The binder covers a mixed surface on its target, an Immunity protein 40 domain-containing protein: the edge of a β-strand, a short hydrophobic stretch of helix, and neighbouring loops that carry acidic and nonpolar side chains. It is a nanobody (VHH) of 125 residues, and positions are numbered sequentially along each chain, not by an antibody scheme.

Target sequence: MKKNYIILGTDFELDLSNIFDELSSIDFSRGIDEQIMILDEDLLQLSLTSGYVVDVGWYPAFERDGNFVINRITNGCWDTPEYQNKAGWNKNDLINKIREAIG

Starting design: EVQLVESGGGLVQPGGSLRLSCAASRFTFSLATMYWVRQAPGKGLEWVSEISPDGSTTKYPDSVKGRFTISRDNAKNTLYLQMNSLRPEDTAVYYCAAKEQVPVTPGYWTAPGYRGQGTLVTVSS

A model of the two together, with the target as the first chain:
Amino acid sequence: MKKNYIILGTDFELDLSNIFDELSSIDFSRGIDEQIMILDEDLLQLSLTSGYVVDVGWYPAFERDGNFVINRITNGCWDTPEYQNKAGWNKNDLINKIREAIG
Amino acid sequence: EVQLVESGGGLVQPGGSLRLSCAASRFTFSLATMYWVRQAPGKGLEWVSEISPDGSTTKYPDSVKGRFTISRDNAKNTLYLQMNSLRPEDTAVYYCAAKEQVPVTPGYWTAPGYRGQGTLVTVSS
């Protein structure tokens, strides 16, 4: 059953079995340094009932010059993501790449 | 309210050792990922170490790997950082930090983060 989820202030209509969302706590109008303690490998994980996962983390963890990595994982194959992209400190770009990973 | 209280900081000569402690209360310590982070004068925060809730996985950046050891005692709700072979560039305020995974509703999780007030480590001749 699809439900409405608010992620980064944006509505997503998704059929999820599980959601982990620390990503939405980030304030992109403030600097990376002020929020560095949020930025680890585990920021967003959307587990879709269809069996795939959309994952967002910051790599390397807690490092100023890291970046978001957006993955779509099918059949538990984390070594070979079906989709992978990177995003910098830009909220709208990150949202667009999450939508691309969802498909 | 979550409390994280660091102790064990001080002045030490280069090459010396120091052991930091962090007393944790008012959250489920054994279910939290624990971290040490530091802030050198005039610099941003730098991640120093991470340990999984059960203590089975530890991680370090290259700058401290082999010199620093993170550990935890879940029975005492205490996090530790053993610092060996200290260098002047390790001078910083060291903070204990936690990210506790909590359910919001069934099937929805978040991980709010907490940080202590810090303890000063000065490495100088």
């Amino acid at each position: 059953m699809k439900k409405n989820y608010i992620i980064l202030g944006t509505d997503f209509e998704l059929d999820l079995s599980n959601i982990f969302d620390e990503l939405s706590s980030i304030d992109f109008s403030r600097g990376i340094d002020e929020q560095i303690m949020i930025l680890d490998e585990d920021l967003l994980q959307l587990s879709l009932t269809s069996g795939y996962v959309v994952d967002v983390g910051w790599y390397p963890a807690f490092e100023r010059d890291g970046n978001f990595v957006i993955n779509r994982i099918t059949n538990g194959c984390w070594d070979t993501p079906e989709y992978q992209n990177k995003a910098g400190w830009n909220k709208n770009d990150l949202i667009n790449k999450i939508r691309e990973a969802i498909g | 309210e979550v409390q994280l209280v660091e102790s064990g900081g001080g002045l030490v000569q280069p090459g010396g050792s120091l052991r930091l402690s962090c007393a944790a209360s008012r959250f489920t310590f054994s279910l939290a990922t624990m971290y040490w982070v530091r802030q050198a004068p005039g610099k941003g925060l730098e991640w120093v170490s991470e340990i999984s809730p059960d203590g089975s996985t530890t991680k370090y950046p290259d700058s401290v790997k082999g010199r620093f050891t993170i550990s935890r005692d879940n029975a005492k709700n205490t996090l530790y950082l053993q610092m060996n072979s200290l260098r002047p560039e390790d001078t910083a305020v060291y903070y204990c930090a936690a990210k506790e995974q909590v359910p919001v509703t069934p099937g929805y999780w978040t991980a709010p983060g907490y940080r202590g007030q810090g303890t000063l480590v000065t490495v100088s001749s």

All structures and binding outcomes here are computed predictions, not measurements.

In the starting design, the binder's CDR3 runs along target residues N18 to E22 and also reaches I38 and D40. CDR1 meets target D40 and F62, CDR2 lies near E41, and the framework touches I36. Each variant is made from, and compared with, the best design so far, called the incumbent.

With T110N in CDR3, the binder may well bind the target less avidly, according to the prediction. Binder T110 hydrogen-bonds to target E22 and the backbone of D21, whereas the variant has no reliably placed complex. Asparagine can also form hydrogen bonds, so polarity alone seems insufficient. The starting design remains the incumbent.

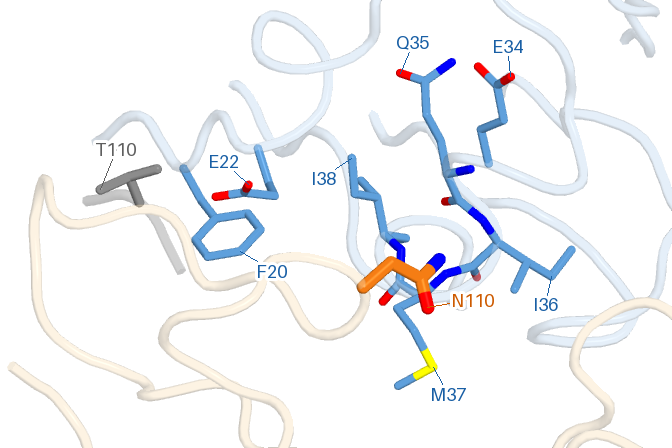
T110N laid onto the earlier pose near target F20, E22 and E34 to I38, with the old side chain gray, the new one orange and target residues blue. Dashes in these pictures mark polar contacts in a single prediction; the text follows the consensus of the predictions, so the two can differ.

Checked in silico, T110M looks like a large downgrade. Methionine is longer than threonine and lacks its hydroxyl, which may be what suits the polar groups of target D21 and E22. The bound arrangement is too uncertain to confirm this, and T110 stays.

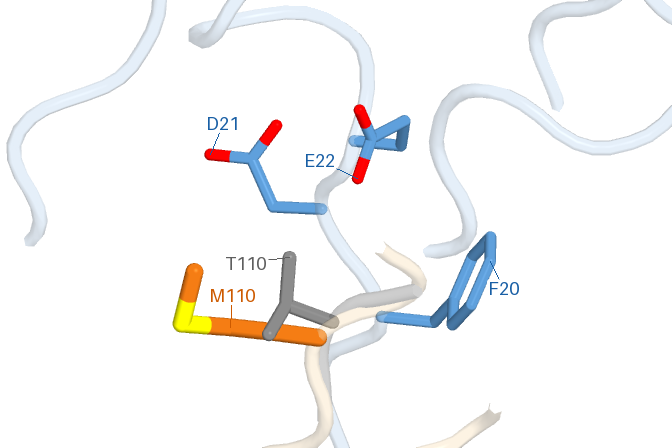
T110M with target F20, D21 and E22.

Predicted binding after Y35I in CDR1 and A111H in CDR3 deteriorates sharply. Binder Y35 hydrogen-bonds to target D40 and leans on F62, while binder A111 rests against target F20 and bonds to E22 through its backbone. No trustworthy pose emerges for the pair. Either the lost phenol or the added bulk could be responsible, and neither mutation is kept.

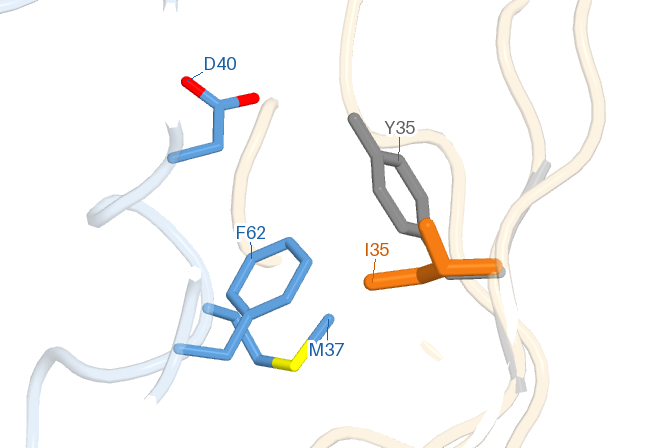
Y35I laid onto the earlier pose, beside target M37, D40 and F62.

Once T33K in CDR1 and E50D in CDR2 are made, the binder is expected to grip the target more tightly than the incumbent does. Binder T33 has no consistent partner, but K33 forms salt bridges with target E41 and D42. Binder D50, though shorter than glutamate, still holds a negative charge near target E41. The new charge pairing is a plausible cause, although neither mutation is tested alone. Both are carried forward.

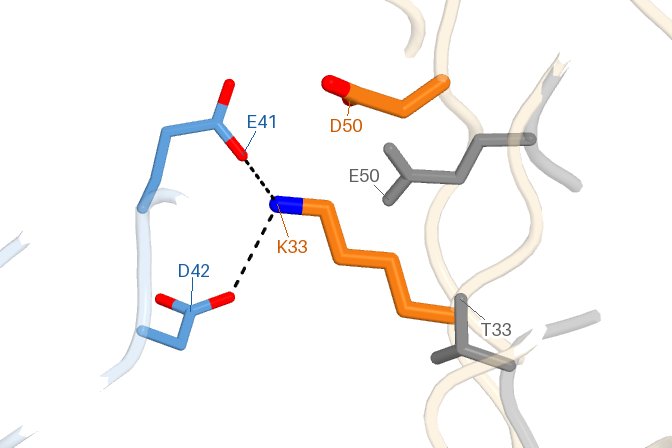
T33K and E50D with target E41 and D42.

With K99Y in CDR3, the modelled binder may well bind far less avidly. Binder K99 lies against target D40, forms a salt bridge with it and hydrogen-bonds to the backbone of target I38. A neutral ring cannot supply that charge pairing, which may be why the variant finds no dependable placement. K99 is retained.

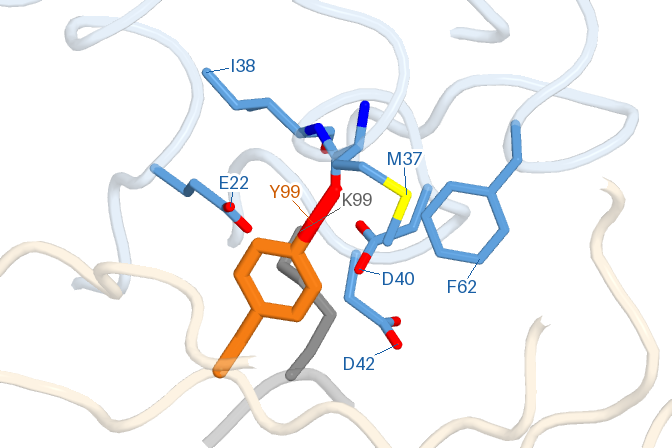
K99Y among target E22, M37, I38, D40, D42 and F62.

In silico, the CDR3 mutation W109K looks like a downgrade. Binder W109 pairs backbone to backbone with target I19 and D21 and sits against F20, while lysine keeps no stable contact. Binder T110 and A111 also lose contacts, despite new ones for Y35, P106 and Y108. Lysine has the same backbone groups, so tryptophan's side chain probably helps hold the loop in register. The mutation is dropped.

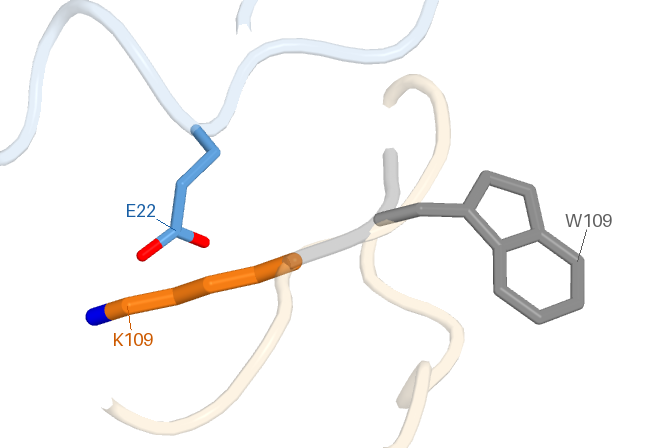
W109K near target E22, with the old binder laid onto the new pose.

Computed binding after Q101H in CDR3 improves greatly. Binder Q101 touches target F20 in the starting design but has no lasting contact in the incumbent. Histidine settles against F20, and binder Y35 gains contact with target A61. A flat, less flexible ring plausibly suits the phenylalanine better than glutamine does. This variant becomes the incumbent.

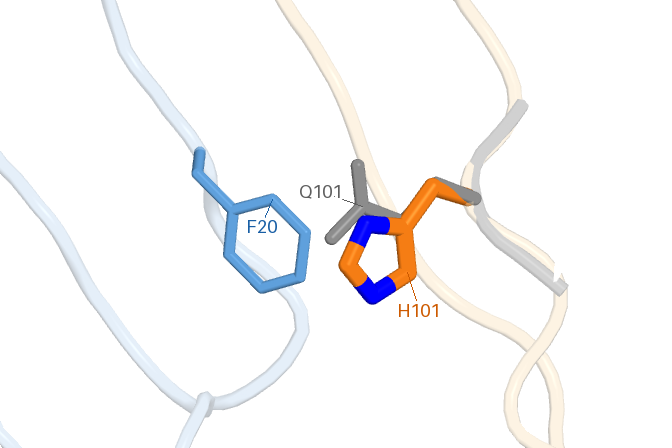
Q101H beside target F20.

Once K99V is made, the binder is predicted to hold the target far more loosely than the incumbent does. Valine is short and nonpolar, with no means of replacing lysine's bonds to target D40 and the I38 backbone. The model cannot place the variant with any certainty, and it is set aside.

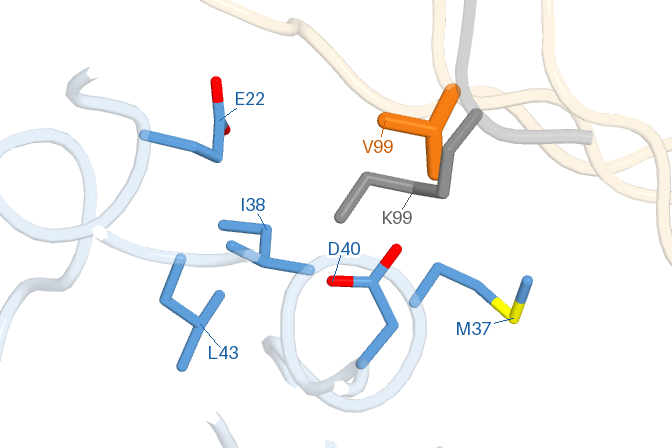
K99V with target E22, M37, I38, D40 and L43.

With Y35D and W109Y, the prediction is for much less avid binding. Binder D35 still touches target F62, but loses A61 and trades a hydrogen bond to D40 for a like charge beside it. Binder Y109 keeps the backbone pairing but leaves target F20, and binder T110 loses its hydrogen bonds. Gains elsewhere, including a salt bridge from binder K33 to target D40, do not compensate. Repulsion and lost packing may both contribute, and the incumbent stands.

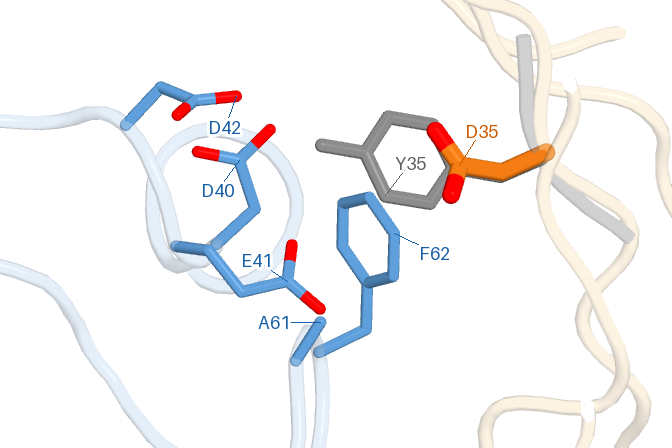
Y35D with target D40, E41, D42, A61 and F62.

Checked computationally, K99N with T110K looks like a severe downgrade. The pair replaces both the lysine that engages target I38 and D40 and the threonine that engages D21 and E22. Net charge is unchanged, which suggests that charge alone is not enough. No credible pose results, the effects cannot be separated, and neither mutation is adopted.

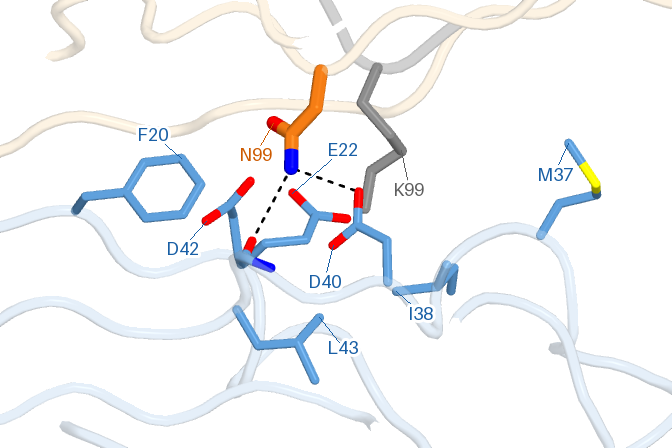
K99N amid target residues including E22, I38, D40 and D42.

Modelled binding after K99R deteriorates markedly. Arginine keeps the salt bridge to target D40 and the bond to the I38 backbone, and adds a bond to the D42 backbone. Elsewhere, binder Y35, W47 and T110 lose contacts with target A61, P60 and D21, respectively. The larger head group may nudge the binder out of position, so the site seems to need lysine's shape as well as its charge. K99 stays.

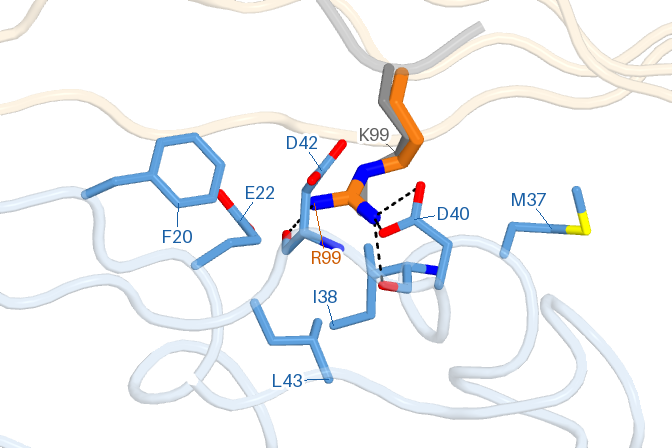
K99R with target residues including F20, E22, I38, D40 and D42.

Once Y108S is made in CDR3, the expected grip is far looser than the incumbent's. Binder Y108 lies against target I19, and serine offers little surface to cover that hydrophobic side chain. Lost packing is a reasonable inference, though the variant's own pose is unresolved. Tyrosine is kept.

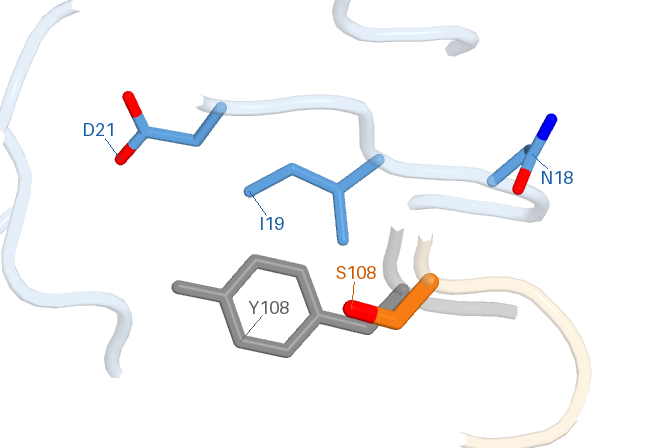
Y108S with target N18, I19 and D21.

With A111R, the binder may well bind much less avidly, as modelled. Alanine's contact with target F20 and its backbone bond to E22 disappear, and arginine only grazes E22 despite their opposite charges. Binder T110 also loses its bond to target D21. A long side chain probably fits poorly here, and the incumbent is unchanged.

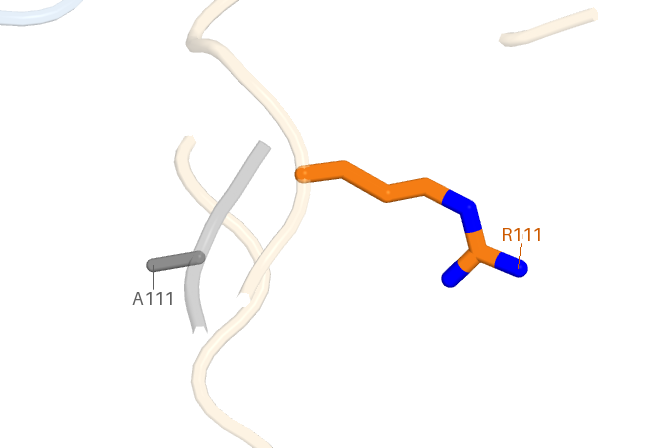
A111R with the old binder laid onto the new pose and no target residue close enough to be drawn.

Evaluated in silico, A111Y looks like a major downgrade. Tyrosine preserves the contacts with target F20 and E22 and reaches D42, so the local contacts do not explain the result. Binder Y35 and W47, however, part from target A61 and P60. Bulk here may be accommodated at the expense of the rest of the interface. Alanine remains.

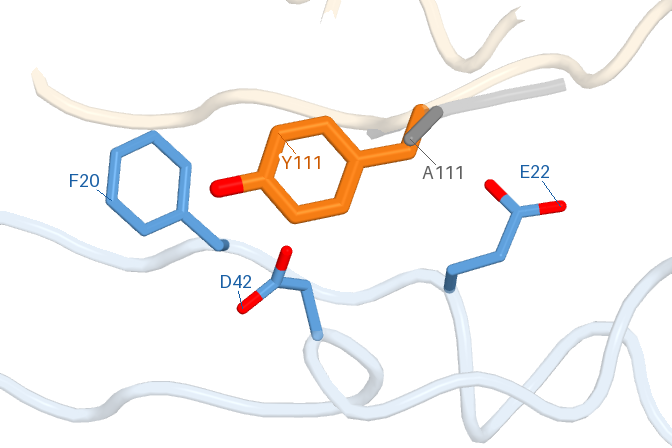
A111Y with target F20, E22 and D42.

Predicted binding after A97M and T110L, both in CDR3, falls steeply. Binder M97 turns a marginal approach to target M37 and F62 into packing, while binder L110 gives up threonine's hydrogen bonds and merely brushes target E22. The single mutations at position 110 make leucine the likelier cause, but methionine's own effect is unknown. Both are discarded.

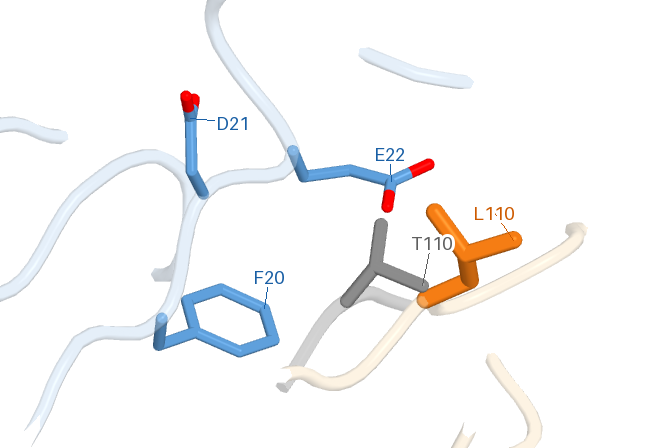
T110L with target F20, D21 and E22.

Once G107L is made in CDR3, the binder is computed to grip far more loosely than the incumbent. Glycine's backbone hydrogen bond to target I19 gives way to a glancing contact, and binder Y35 and W47 lose target A61 and P60. The loop may need glycine's small size or conformational freedom to meet the strand. G107 is retained.

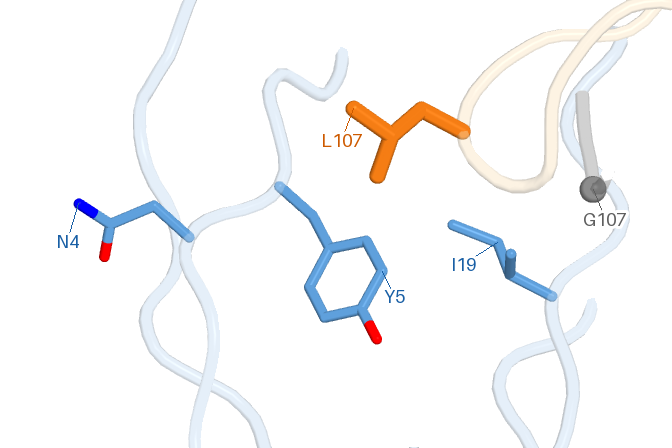
G107L near target N4, Y5 and I19, with the old binder laid onto the new pose.

With P112Y in CDR3, the binder may well bind more avidly, the model predicts. Proline only skims target E22, and tyrosine has no persistent target contact, so the effect appears indirect. Target E22 loses its hydrogen bonds to binder T110 and A111 but gains a salt bridge with binder K99, which now also nestles against target E22 and I38. Removing proline's constraint may let the loop resettle. This variant becomes the incumbent.

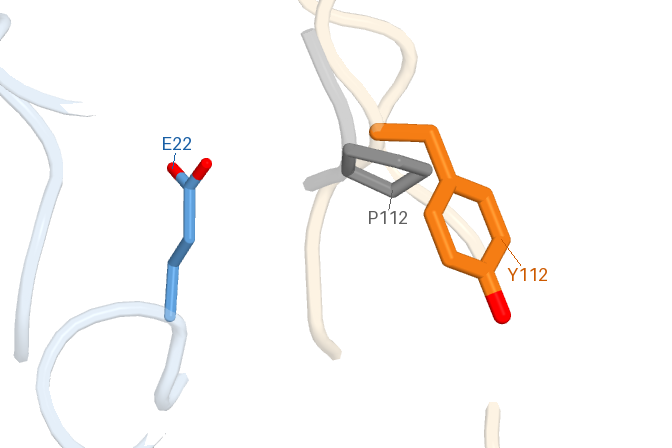
P112Y with target E22.

Checked in silico, K33D with Y108F looks like a large downgrade. Binder D33 forfeits the salt bridges to target E41 and D42 and puts a like charge near D42. Binder Y35 loses contacts too, although binder K59 picks up target E41. Binder F108 still covers target I19 and adds D21, so the charge reversal is the more probable cause, though it is not isolated. Neither mutation is kept.

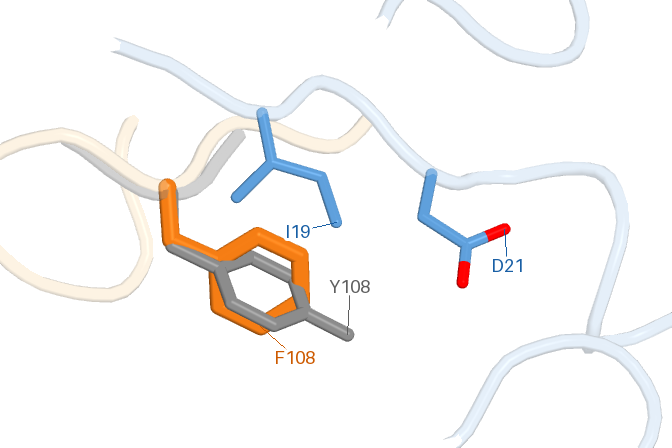
Y108F with target I19 and D21.

Computed binding after K99N and G107F deteriorates greatly. In the incumbent, binder K99 bridges target E22 and D40 and bonds to the I38 backbone, while binder G107 pairs with target I19. The variant yields no convincing complex. Both positions have been sensitive on their own, so either could account for this, and the incumbent holds.

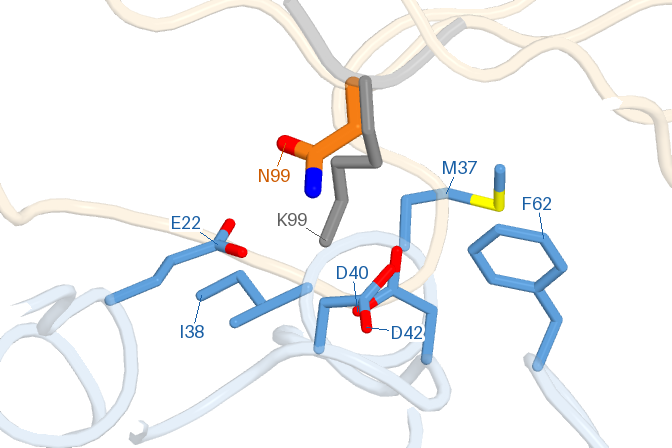
K99N laid onto the earlier pose, among target residues including E22, I38 and D40.

The best design overall carries T33K, E50D, Q101H and P112Y. Its predicted binding is far better than that of the starting design, and its interface is modelled with confidence.

Final design: EVQLVESGGGLVQPGGSLRLSCAASRFTFSLAKMYWVRQAPGKGLEWVSDISPDGSTTKYPDSVKGRFTISRDNAKNTLYLQMNSLRPEDTAVYYCAAKEHVPVTPGYWTAYGYRGQGTLVTVSS

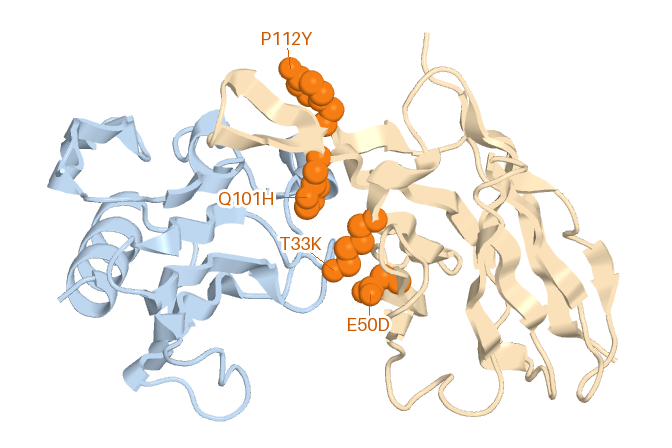
The whole final complex, with the target pale blue, the binder pale orange and the side chains that differ from the start as orange spheres.

The predictions favor a binder whose CDR3 pairs its backbone with the target strand at I19 and D21. On the binder, that means glycine at 107, an aromatic ring at 108 over target I19, tryptophan at 109, threonine at 110 bonding to the target D21 backbone, and a small alanine at 111. Binder W109, A111 and a histidine at 101 together surround target F20. Tyrosine is preferred to proline at binder position 112, apparently for its effect on the loop.

Against the target's acidic loops, the predictions favor precisely placed positive charge: lysine at binder position 99, between target E22 and D40, and lysine at 33, introduced alongside binder D50, facing target E41 and D42. Binder Y35 links this acidic patch to target A61 and F62, while framework residues V37, W47 and R115 cover target F62, P60 and M37, respectively.

The predictions disfavor replacing binder K99, even with arginine, exchanging T110, stripping the rings from 108 or 109, and adding bulk at 107 or 111. Acidic residues at binder positions 33 and 35 also look unsuitable, though that evidence comes from paired mutations. Extra local contacts are best avoided when they cost the binder its strand pairing or its seat on target P60 and A61.